The binder covers a patch of Cys-tRNA(Pro)/Cys-tRNA(Cys) deacylase from Anaerolineae made of two short helical stretches, a strand and their neighbouring loops. The surface mixes valine, isoleucine and alanine with polar and charged side chains. The binder is an 83-residue minibinder that meets it mainly through its first two helices.

Target sequence: MAKKLNSMRLLEQHQVPYEAITYGEPDAFHDAQEVADIIGVPVSMVYKTLVVMPADNGKPCLALIAADRSLDLKRLAAVMGVKKAAMASHKEAEQQTGLKVGGISALALTHKNWAVYLDQPAVEEEHILVSAGQRGIQLRVPTTALIQIVKAKVADISTE

Starting binder: MSREGLTREERARVGLIRMIVRAVREGKDPQAAIEALFFAFGVSPKAQPAFRAKLEEHRDRLDDPELERILLEEFLRLYRESQ

The two are predicted to dock like this:
Amino acid sequence: MAKKLNSMRLLEQHQVPYEAITYGEPDAFHDAQEVADIIGVPVSMVYKTLVVMPADNGKPCLALIAADRSLDLKRLAAVMGVKKAAMASHKEAEQQTGLKVGGISALALTHKNWAVYLDQPAVEEEHILVSAGQRGIQLRVPTTALIQIVKAKVADISTE
Amino acid sequence: MSREGLTREERARVGLIRMIVRAVREGKDPQAAIEALFFAFGVSPKAQPAFRAKLEEHRDRLDDPELERILLEEFLRLYRESQ
């Protein structure tokens, strides 16, 4: 049985029902299609968490988009109110979050007080899957609870 | 309400409005879903009482198929005022 992570404790503190799904080991990387296949869900329900760096020396933000979509940096920068933004490299993302790529979760980063942007398709789903903050574990969480807990803004920030 | 004929922005808002209506139909407090809608689209929490009042105005007809449209229209009014 997987160790109870801070993301899980946070959900439980808010009395949010969730499902923790172990799909692999903490030291193994799986891309999002592999994760969806192992778990047995559409890849469109698996949400990747991307670390985005604004050009104006502001705080990073988090963009949550379905795994089968690509981040639209121009739309995201507009929503952020900055002229330009760039995706963090894997090294930058790990430095900024203290988490490994493939295990980055907004539910594990609430203490950072970073802005969180959730892509519009997510609100058509009562539940979505996000990392637990550790490779090998996804959390199936209610979309409304996720928005509230991580203080997500919903915006059109991806392309197919 | 059908998703056909809604813009992408309207579909996102309707998705959360449907969750609000579902909560009330199930006898649950809709406040968490209302807060999600308002926070998700950057509308001031000061406008939530007006939205709750509109929802309360229709509490005796939760099965009315037009309720989602009525709530969408109220939310869009509040959104435009906050911009």

Every structure and outcome here is computed, and none is measured. All substitutions are in the binder.

What does p.Met19Leu do in the first helix? It ranks worse. Methionine lies against the target's Val123 and Thr144, while the leucine variant has no reliable placement. The shorter, branched side chain may fit less well.

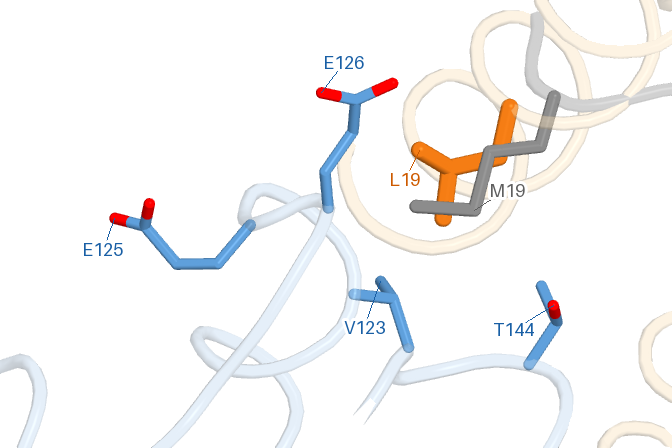
Binder p.Met19Leu near target Val123 and Thr144, with the old side chain gray, the new one orange and target residues blue. These views use one predicted model apiece and draw its polar contacts as dashes; the text follows the consensus of the predictions, so the two can differ.

How do p.Arg3Pro and p.Glu35Phe fare together? Predicted affinity falls. The new residues cannot make the original salt bridge to target Glu124 or hydrogen bond to target Gln148, respectively. The pose becomes uncertain, and neither substitution can be singled out.

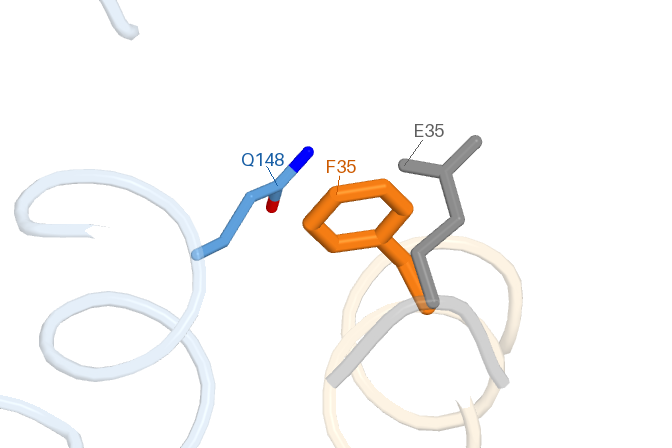
Binder p.Glu35Phe beside target Gln148.

What about p.Glu9Leu with p.Gly35 replacing glutamate, that is, p.Glu35Gly? The pair is predicted to be harmless but is not adopted. Position 9 trades a faint contact with target Gln120 for packing against Ala155, while position 35 loses its hydrogen bond to target Gln148. Gain and loss may cancel.

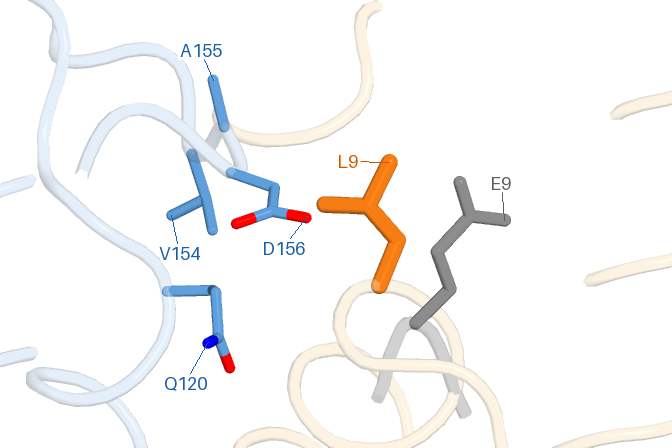
Binder p.Glu9Leu near target Gln120 and Ala155.

Can lysine stand in for arginine in p.Arg3Lys? The ranking hardly moves. Both positive side chains form a salt bridge with target Glu124, and the starting binder remains the working design.

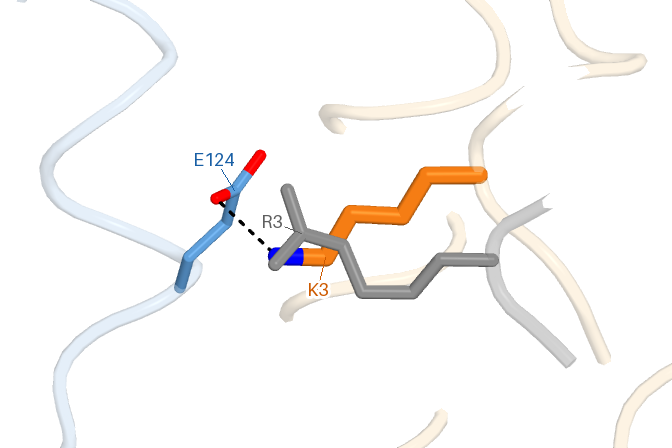
Binder p.Arg3Lys beside target Glu124.

How does the second helix take p.Ala36Ile? The variant is inferior by the score. Alanine nestles against target Thr144 and Ile147, and with isoleucine the model finds no dependable pose. There may be too little room.

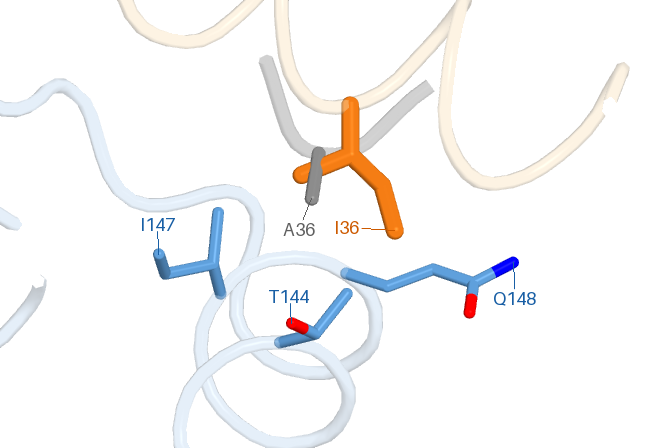
Binder p.Ala36Ile near target Thr144 and Ile147.

What does the same exchange do in the first helix, as p.Ala12Ile? Predicted affinity rises sharply, making this the working design. Alanine touches only target Gln120, whereas isoleucine also reaches Val123 and Glu124, probably burying more surface. The binder shifts, bringing its Leu16 onto target Val154 and its Met19 onto target Ile147, while its Arg3 loses the salt bridge.

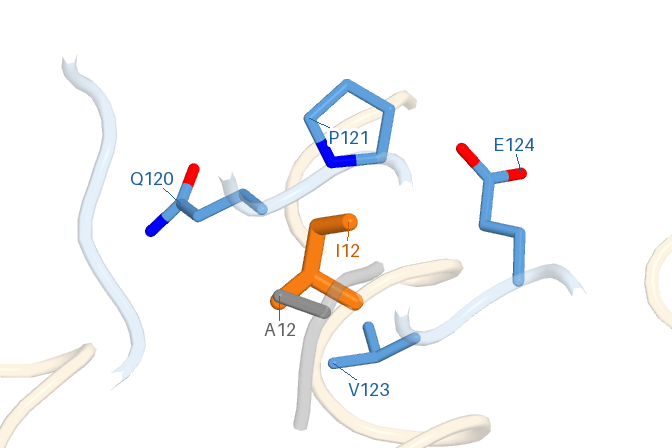
Binder p.Ala12Ile near target Gln120, Val123 and Glu124.

What comes of adding a loop charge with p.Gly42Asp? It is predicted to be helpful and joins the working design. Glycine has no lasting target contact, but aspartate forms a salt bridge with target Lys153, a plausible source of the gain. The pose shifts again, and binder Arg11 lets go of target Glu124.

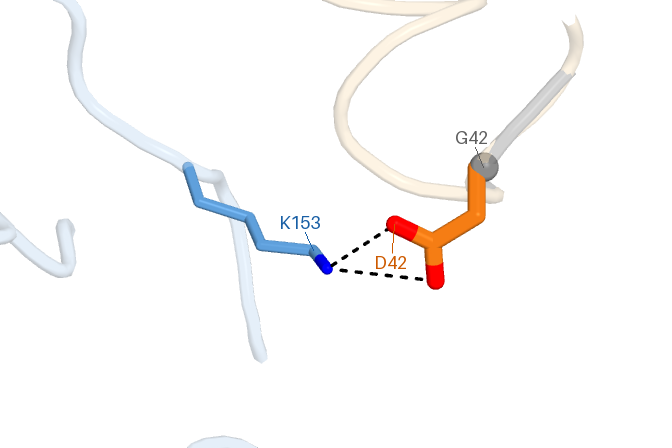
Binder p.Gly42Asp beside target Lys153, with the old binder laid onto the new pose.

What happens when p.Ala36Gly removes a methyl group? It ranks far worse, with no trustworthy pose. Alanine by now only grazes target Ile147, so lost contact explains little. Glycine may instead loosen the second helix.

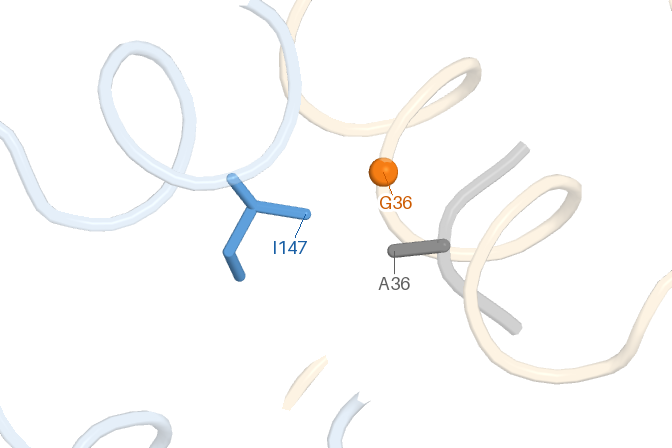
Binder p.Ala36Gly beside target Ile147.

How does p.Phe39Ile compare with the aromatic original? Predicted affinity falls steeply. Phenylalanine rests on target Ala152 and Lys153, while isoleucine scarcely reaches Lys153, and binder Leu16 and Ala32 lose contacts too. The flat ring seems to cover surface that a compact, branched side chain cannot.

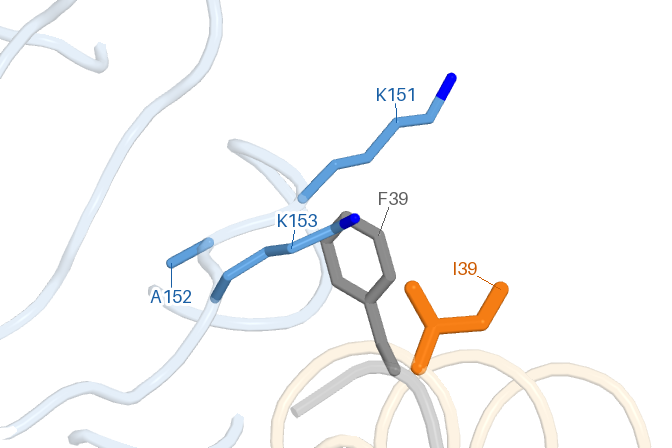
Binder p.Phe39Ile near target Ala152 and Lys153.

What follows from neutralizing position 8 with p.Arg8Gln? It is predicted to be very harmful. Arginine forms a salt bridge with target Asp156 and lies against target Arg75, despite their like charges. Glutamine only touches Asp156, so it may suffer from having no polar bond to replace the bridge.

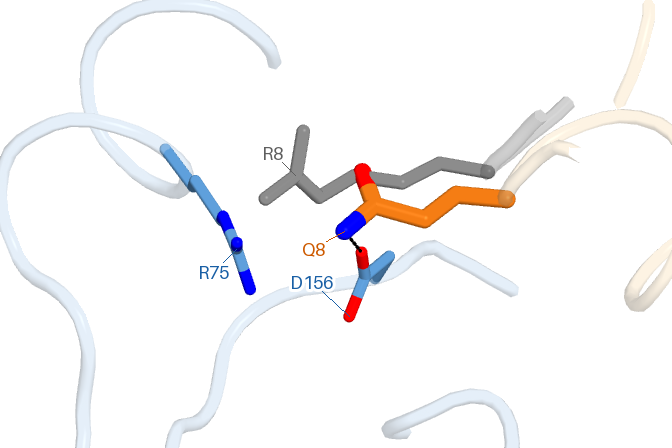
Binder p.Arg8Gln near target Arg75 and Asp156.

How does a flexible side chain fare in p.Phe39Met? It ranks worse, though the drop is smaller than with isoleucine. Methionine keeps contact with target Lys153 but exchanges Ala152 for Lys151. Its length may partly make up for the missing ring.

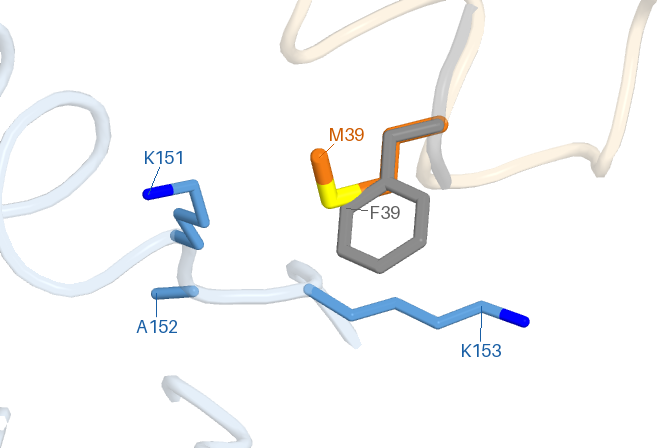
Binder p.Phe39Met near target Lys151, Ala152 and Lys153.

Does the length of the acid matter in p.Asp42Glu? Glutamate is inferior by the score. Both residues form the salt bridge with target Lys153, so the contacts do not explain the difference. The longer side chain may be costlier to hold still.

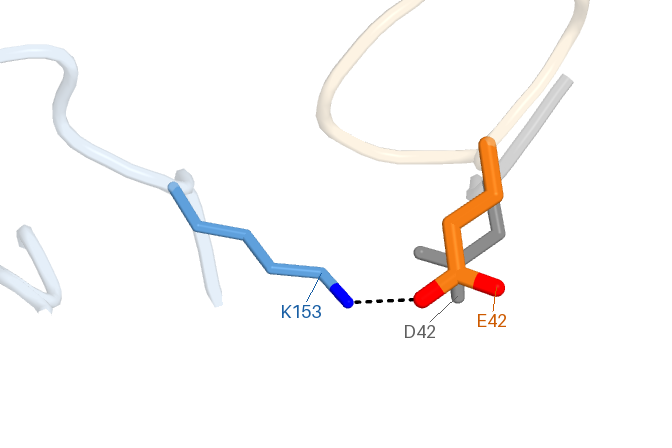
Binder p.Asp42Glu beside target Lys153.

What does p.Lys28Arg do in the loop between the helices? Predicted affinity is essentially unchanged, and lysine stays. Neither residue keeps a stable contact with the target.

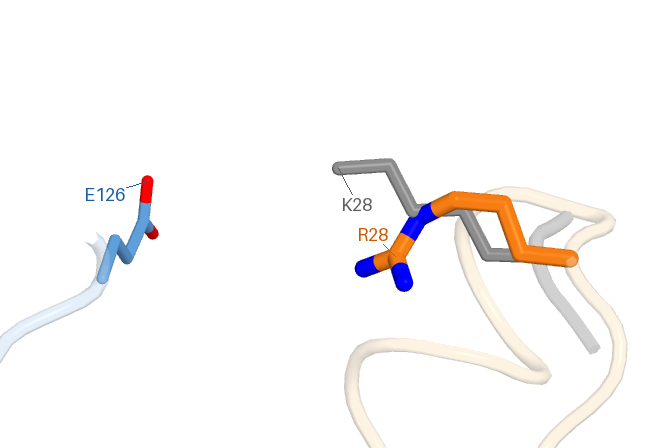
Binder p.Lys28Arg with target Glu126.

What is the effect of a ring at position 19, with p.Met19Phe? The variant ranks much worse. Methionine now spans target Val123, Thr143, Thr144 and Ile147. Phenylalanine gives up Thr143 and Ile147 for Glu126, and the pose shifts, suggesting that a rigid ring cannot follow this surface.

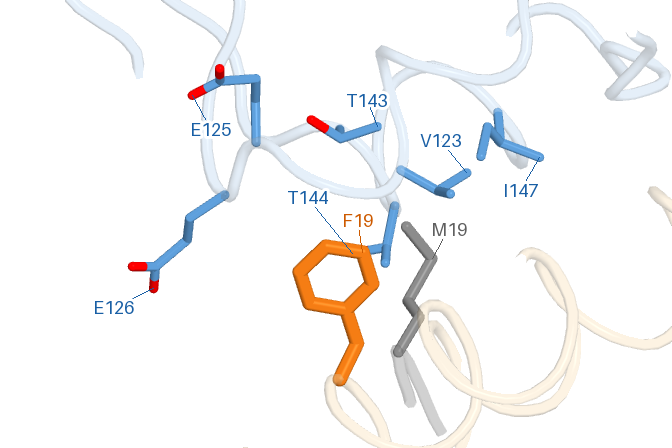
Binder p.Met19Phe near target Val123, Glu126, Thr143, Thr144 and Ile147.

What happens on reversing an earlier substitution with p.Ile12Ala? Predicted affinity falls a long way. In the current pose isoleucine touches target Gln120 and Ala155, and alanine keeps only Gln120. The binder moves, with its Leu16 leaving target Val154 and its Met19 leaving target Ile147. Isoleucine appears to help seat the whole helix.

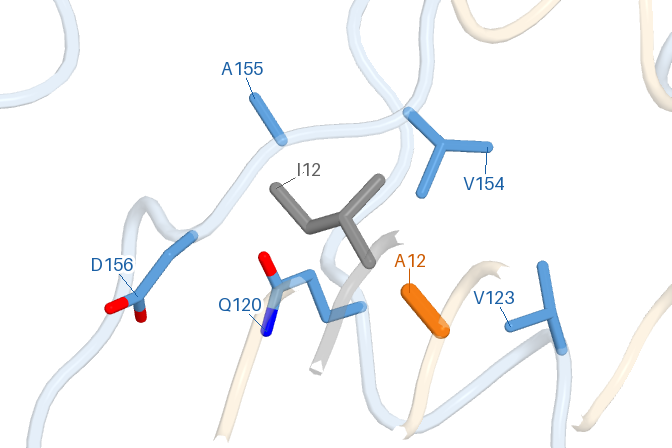
Binder p.Ile12Ala near target Gln120 and Ala155.

How do p.Met19Leu and p.Arg22Lys perform as a pair? They are far inferior by the score. Lysine forms a salt bridge with target Glu126 where arginine only brushed Val123, but leucine loses target Thr143 and Ile147. Leucine's earlier result makes it the likelier cause, although this round cannot separate the two.

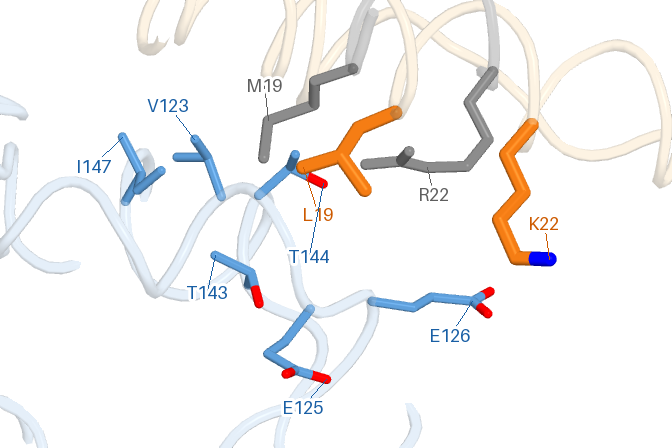
Binder p.Met19Leu and p.Arg22Lys near target Glu126, Thr143 and Ile147.

What do the smaller side chains of p.Arg8Ser and p.Val24Ala bring? The pair ranks better and is carried forward. Serine replaces the salt bridge to target Asp156 with a hydrogen bond and avoids the like charge of target Arg75. Glutamine avoided that charge too but made no such bond, which may explain the contrast. Binder Phe39 also gains a backbone hydrogen bond to target Lys153. Position 24 has no persistent target contact either way, but the credit belongs to the pair.

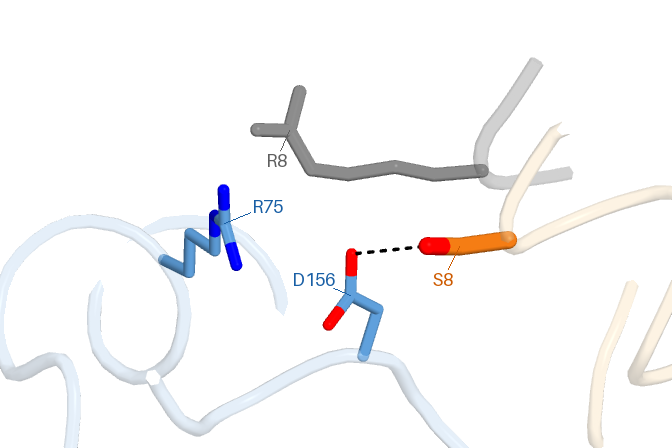
Binder p.Arg8Ser near target Arg75 and Asp156.

How does the binder respond to p.Ala40Gly? It is predicted to be strongly harmful. Alanine's methyl group sits against target Val154, whereas glycine makes only a glancing contact with Lys153, and binder Phe39 loses its backbone hydrogen bond. Lost packing and a looser helix may both contribute.

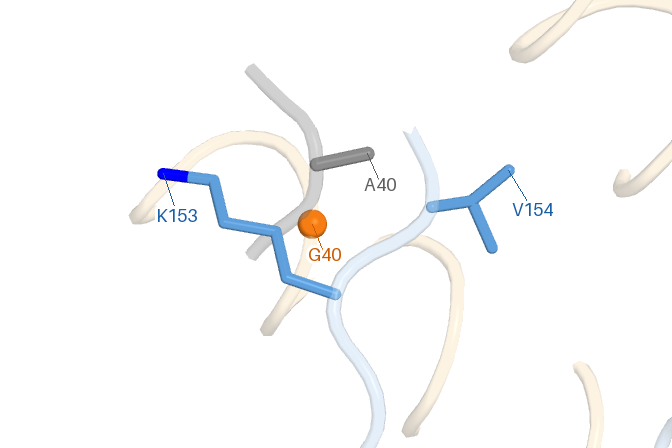
Binder p.Ala40Gly near target Lys153 and Val154.

The best design overall carries p.Arg8Ser, p.Ala12Ile, p.Val24Ala and p.Gly42Asp. It ranks far better than the start, and its interface is predicted with confidence.

Final binder: MSREGLTSEERIRVGLIRMIVRAAREGKDPQAAIEALFFAFDVSPKAQPAFRAKLEEHRDRLDDPELERILLEEFLRLYRESQ

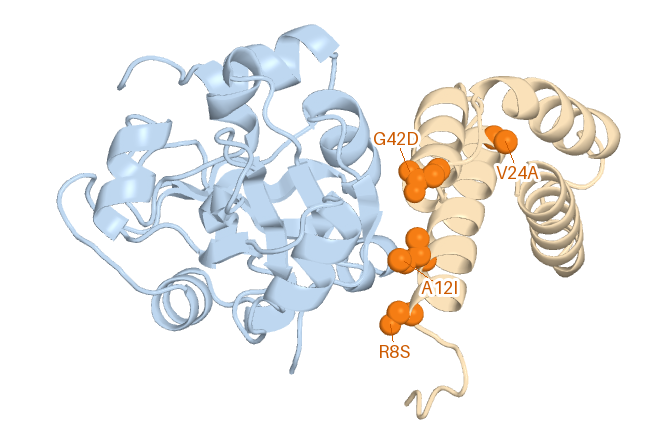
The whole final complex, with the target pale blue, the binder pale orange and side chains that differ from the start as orange spheres.

The predictions favor a closely fitted nonpolar core. In the binder's first helix, that means a bulky isoleucine at position 12, against target Gln120, Val154 and Ala155, and a flexible methionine at 19, across target Val123, Thr143 and Thr144, with Leu16 between them. In the second helix, they favor an aromatic ring at 39, over target Ala152 and Lys153, and small alanines at 36 and 40, the latter against target Val154.

Around that core, the predictions favor short polar partners: aspartate at 42 for target Lys153, and serine at 8 for target Asp156, though serine is tested only alongside alanine at 24. Binder Arg22 adds a modelled salt bridge to target Glu126. The choices to avoid, on these predictions, are glutamine at 8, alanine at 12, leucine or phenylalanine at 19, isoleucine or glycine at 36, isoleucine or methionine at 39, glycine at 40, and the longer glutamate at 42.